Student: What is the starting design, and how does it sit on its target?

The target is ribosomal protein bL9 from Candidatus Vogelbacteria: MKVILLKNVPRVGERYEIKEVAPGYARNILFRQNLALPVTPENLKKAKTWQAGRERERAGGEELAETAAKKLTGYTLPMLAKASAEGHLFAGLDKNEVVSALTKETGIKLTAEALALAKPIKSLGLHQLSARLTGGREVQFQILVSPEK

The binder is a 70-residue minibinder: SFILNTVTEVSQIFKENPQPSDHLFRVVKIFLRAMGVSEREIREIIREAGRRVGLSDEYVREMIDRVLAQ

Tutor: Every structure and outcome here is computed, not measured. Two binder helices lie against a site made mostly of strands. From the first, Ile13 packs on the target's Leu126 and Leu144. From the second, His23 hydrogen-bonds to Tyr75 and the Thr76 backbone, Leu24 rests on Thr76, Val27 on Pro78 and Leu144, Phe31 along Leu144 to Ser146, and Ala34 and Met35 on Pro147.

Student: What happens with Ile13 to Val and Asp57 to Lys?

Tutor: The modelled interaction gets stronger. The smaller Val13 keeps both leucine contacts, and the binder's Glu9 now meets Gly125 and hydrogen-bonds to the Leu126 backbone. Position 57 has no lasting target contact either way. Neither substitution can be credited alone, and both enter the baseline, the design that later ones build on and are compared with.

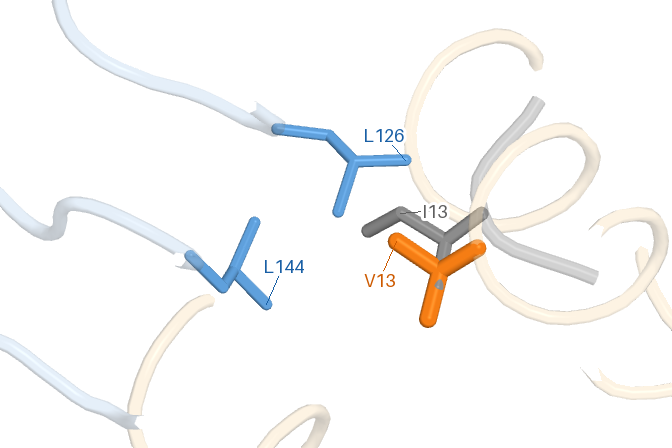
Ile13 to Val beside Leu126 and Leu144, with the old side chain gray, the new one orange and target residues blue. Only one of the repeated predictions is pictured each time, with dashes for its possible hydrogen bonds; only those that persist from model to model count as bonds in the text.

Student: And Phe31 to Tyr?

Tutor: It is predicted to bind more weakly. The ring keeps its partners and adds Gly125, but Glu9 loses its contacts and Val13 leaves Leu144. The added hydroxyl may crowd the first helix, so Phe stays.

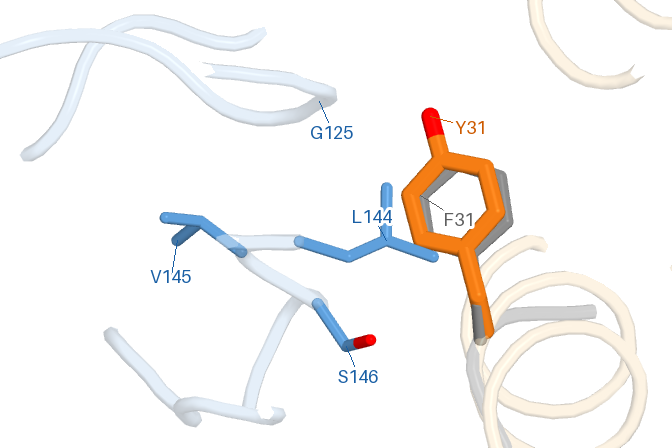
Phe31 to Tyr with target Gly125 and Leu144 to Ser146.

Student: What about Ala34 to Glu?

Tutor: This design is far inferior by the score, with no reliable placement on the target. Alanine sits against Pro147, where a long, charged side chain probably lacks room.

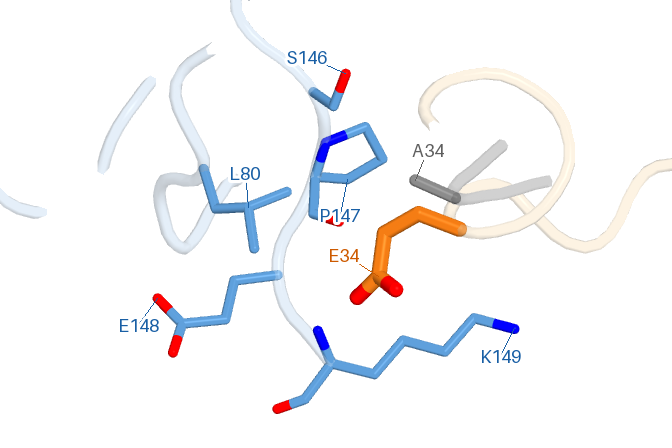
Ala34 to Glu, overlaid on the earlier pose, near target Leu80 and Ser146 to Lys149.

Student: Leu24 to Lys together with Met35 to Arg?

Tutor: Expect a much weaker binder; the prediction settles on no convincing arrangement. Charges replace the hydrophobic groups covering Thr76 and Pro147, and either could be responsible.

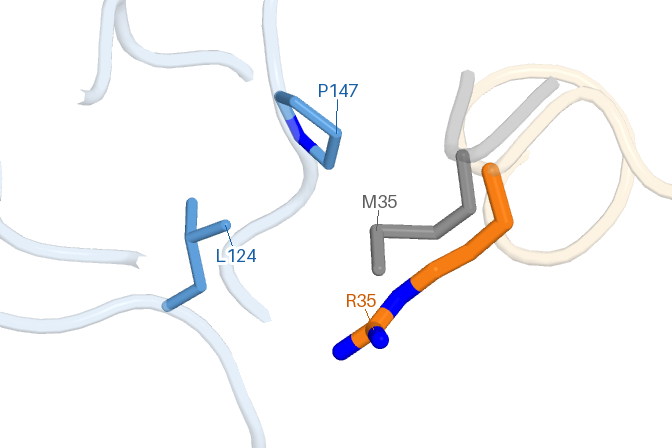
Met35 to Arg near target Leu124 and Pro147.

Student: How do Glu9 to Gln, Phe31 to Gln and Ala34 to Ser fare?

Tutor: The modelled interaction gets far weaker, and the binder's position becomes uncertain. Losing the aromatic ring over Leu144 is a plausible cause, but the contacts at Leu126 and Pro147 are also at stake.

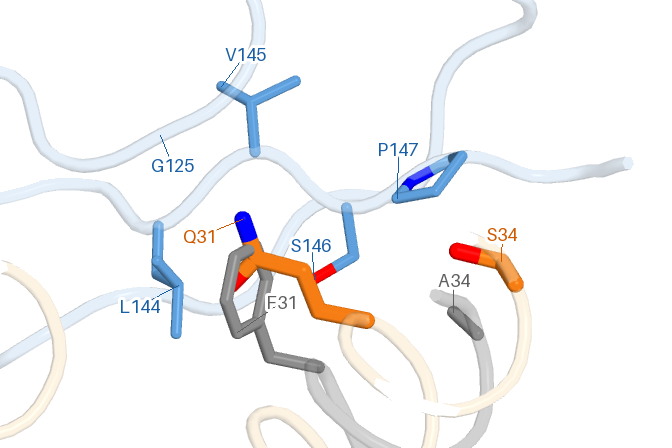
Phe31 to Gln and Ala34 to Ser with target Gly125 and Leu144 to Pro147.

Student: Suppose we take Glu16 to Lys, Asn17 to Leu and His23 to Met.

Tutor: Predicted binding is much weaker. The old residues hydrogen-bond to Gln128, Gln142 and the Thr76 backbone, respectively. Those bonds vanish as the binder shifts, putting Lys16 and Leu17 against Tyr75, and Met23 against Pro78, Leu80 and Glu105. The polar contacts may help hold the helices in register.

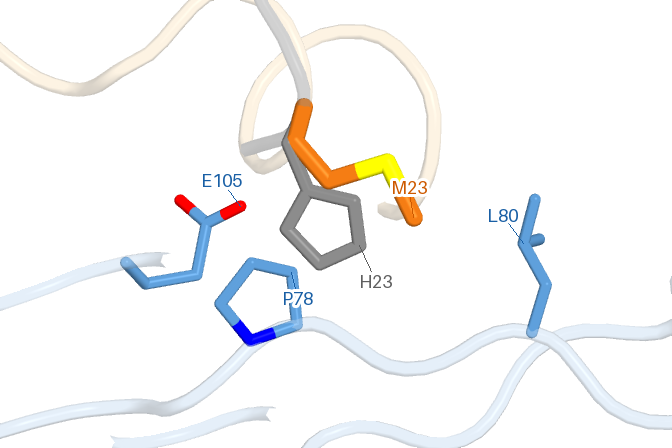
His23 to Met near target Pro78, Leu80 and Glu105, with the old binder overlaid on the new pose.

Student: And Glu9 to Ser with Glu16 to His?

Tutor: By the score, it is greatly inferior. The short Ser9 loses Gly125 and Leu126, and His16 lies on Gly74, away from the target's glutamines. The binder slides, and Val13 trades both leucines for Thr76, which probably costs hydrophobic packing.

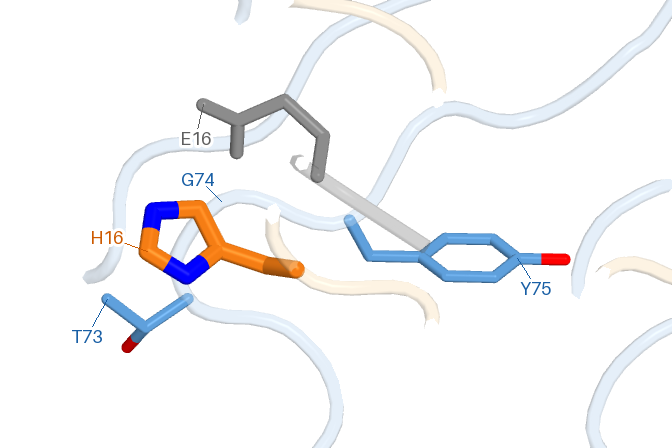
Glu16 to His near target Thr73, Gly74 and Tyr75, with the old binder overlaid on the new pose.

Student: What does Ala34 to Gly do?

Tutor: The design is predicted to bind more tightly, and Gly34 joins the baseline. It only grazes Pro147, so added contact is not the explanation. Together with the glutamate result, this suggests a cramped spot, where removing a methyl outweighs glycine's usual cost to a helix.

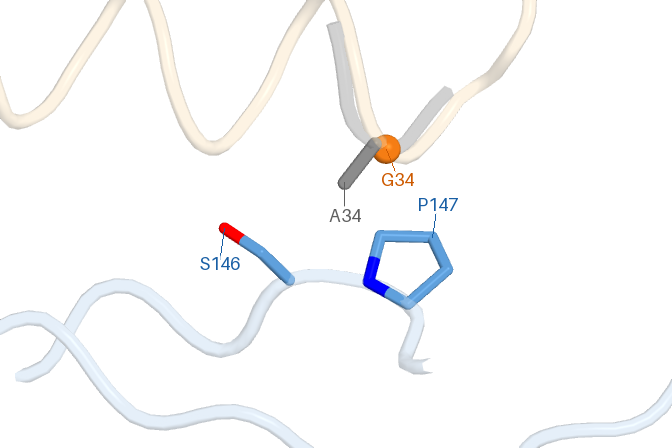
Ala34 to Gly beside target Ser146 and Pro147.

Student: Glu16 to Asn and His23 to Trp?

Tutor: That is expected to be a far weaker binder. The binder moves: Asn16 leaves Gln142, and Trp23 exchanges Tyr75 and Thr76 for Pro78, Leu80 and Glu105. Met23 lands there too, so this placement seems less favorable, though both designs also alter position 16.

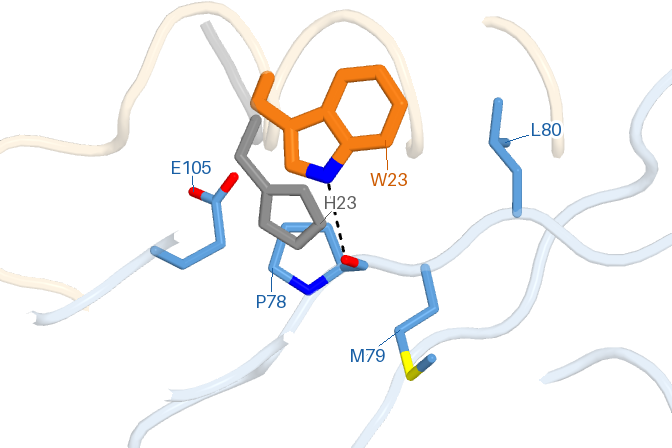
His23 to Trp near target Pro78 to Leu80 and Glu105, with the old binder overlaid on the new pose.

Student: What about Phe14 to Tyr, Gln19 to Arg and Gly36 to Leu?

Tutor: The modelled interaction strengthens, and all three are carried into the baseline. None of these positions holds a steady target contact before or after, so the effect is presumably indirect. The binder resettles, with Phe2 on Leu124 and Gly125 and Val10 on Leu126, while Glu9 and Val13 loosen from Leu126.

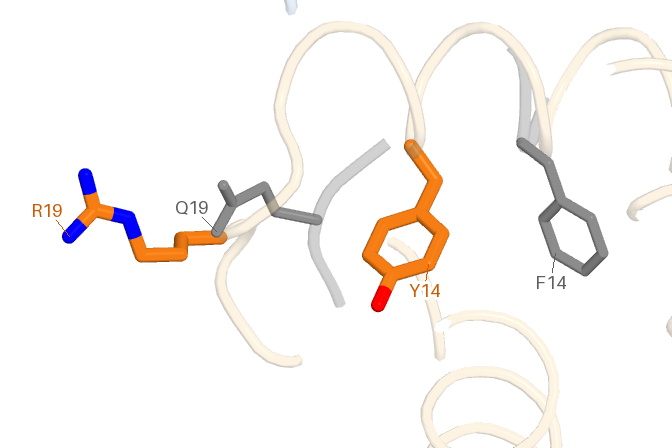
Gln19 to Arg and Phe14 to Tyr, with no target residue near enough to draw.

Student: And Glu9 to Leu with Phe31 to Met?

Tutor: It is predicted to bind much more weakly, with no dependable docking. Glu9 by now only brushes Leu126, whereas Phe31 packs on Leu144 and Ser146 and makes a backbone hydrogen bond to Ser146. Flexible methionine may be a poor substitute for the flat ring, though this pair cannot establish that.

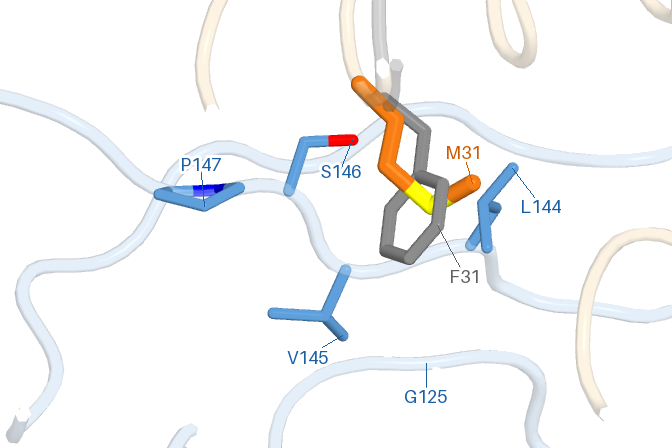
Phe31 to Met, overlaid on the earlier pose, with target Gly125 and Leu144 to Pro147.

Student: How about Glu9 to Arg and Val10 to Tyr?

Tutor: The design is far inferior by the score. Arg9 packs on Leu126, but Tyr10 leaves that leucine to reach Leu144 and hydrogen-bond to Thr76, and the binder's Leu24 loses Thr76. The bulky ring may displace packing worth more than it adds.

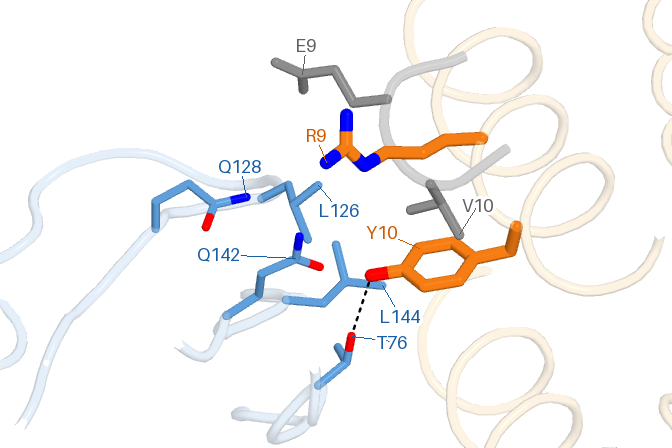
Val10 to Tyr and Glu9 to Arg with target Thr76, Leu126, Gln128, Gln142 and Leu144.

Student: Phe2 to Leu, Val13 to Glu and His23 to Lys?

Tutor: The modelled interaction weakens sharply. Leu2 keeps Leu124 but loses Gly125, and Glu13 only skims Gln142. Lys23 hardly reaches Tyr75, giving up histidine's hydrogen bonds and its packing on Pro78. That looks the largest loss, but it is not isolated.

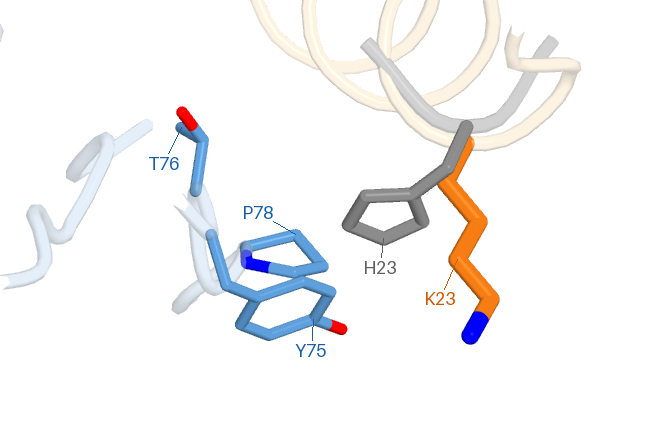
His23 to Lys near target Tyr75, Thr76 and Pro78.

Student: What happens with Met35 to Lys alone?

Tutor: A much weaker binder is expected, and no trustworthy complex emerges. Methionine covers Pro147 with an uncharged chain. Lysine is similarly long, so its charge is the likely problem, consistent with the earlier arginine design.

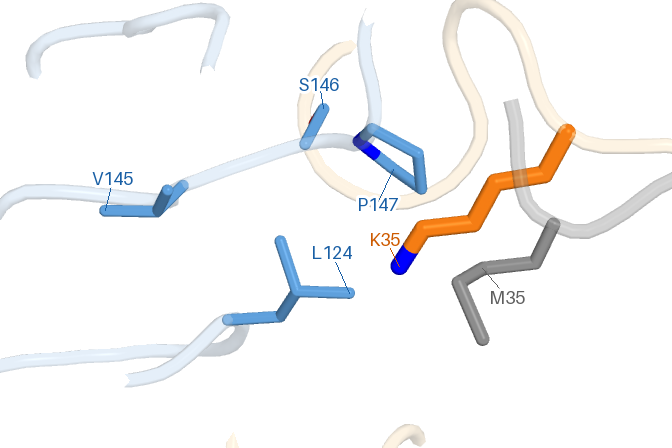
Met35 to Lys, overlaid on the earlier pose, with target Leu124 and Val145 to Pro147.

Student: And Phe2 to Tyr?

Tutor: It is predicted to bind more weakly. Tyr2 keeps Leu124, adds Glu86 and hydrogen-bonds to the Ala85 backbone, but leaves Gly125. The new bond apparently does not repay that loss and the cost of taking a hydroxyl out of water.

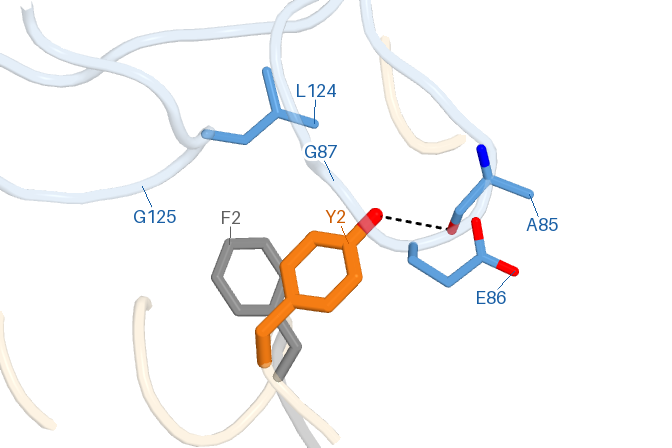
Phe2 to Tyr with target Ala85 to Gly87, Leu124 and Gly125.

Student: What about Phe2 to Trp, Arg26 to Glu and Phe31 to Val?

Tutor: The modelled interaction gets far weaker, and the binding arrangement is left in doubt. Arg26 forms a salt bridge with the target's Glu105, which Glu26 would repel. Val31 offers less surface to Leu144, and Trp2 may be too large beside Leu124. Any of these could contribute.

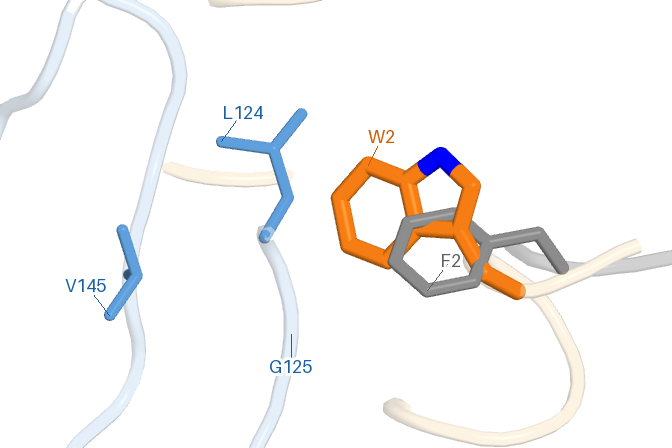
Phe2 to Trp, overlaid on the earlier pose, near target Leu124, Gly125 and Val145.

Student: Which design comes out best overall?

Tutor: The one combining Val13, Tyr14, Arg19, Gly34, Leu36 and Lys57. It is predicted to bind far more tightly than the start, with a confidently modelled interface.

Its sequence is: SFILNTVTEVSQVYKENPRPSDHLFRVVKIFLRGMLVSEREIREIIREAGRRVGLSKEYVREMIDRVLAQ

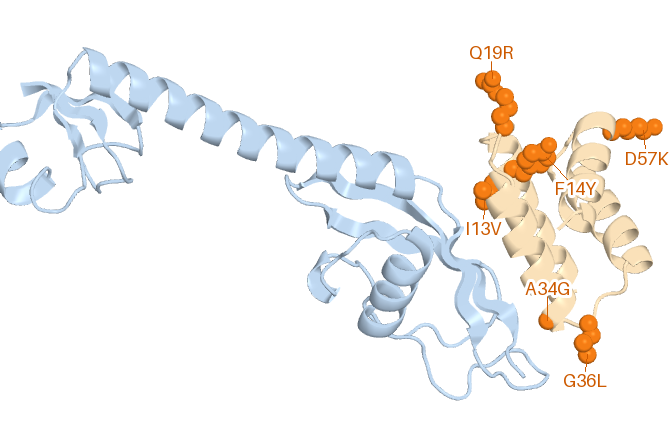
The final complex, with the target pale blue, the binder pale orange and side chains that differ from the start as orange spheres.

Student: So what does this target want from a binder?

Tutor: The predictions favor a largely nonpolar face. On the first helix, that means Phe2 over the target's Leu124 and Gly125, Thr6 on Gly125 and a compact Val10 on Leu126. On the second, it means Leu24 on Thr76, Val27 on Pro78 and Leu144, Phe31 on Leu144 and Ser146, and uncharged Met35 on Pro147, with minimal bulk at position 34. The favored polar anchors are His23, bonded to Tyr75 and Thr76, and Arg26, paired with Glu105, though neither is varied alone.

They argue against charges at binder positions 34 and 35, against adding a hydroxyl to either contacting phenylalanine, and against gaining new contacts at the expense of the existing packing.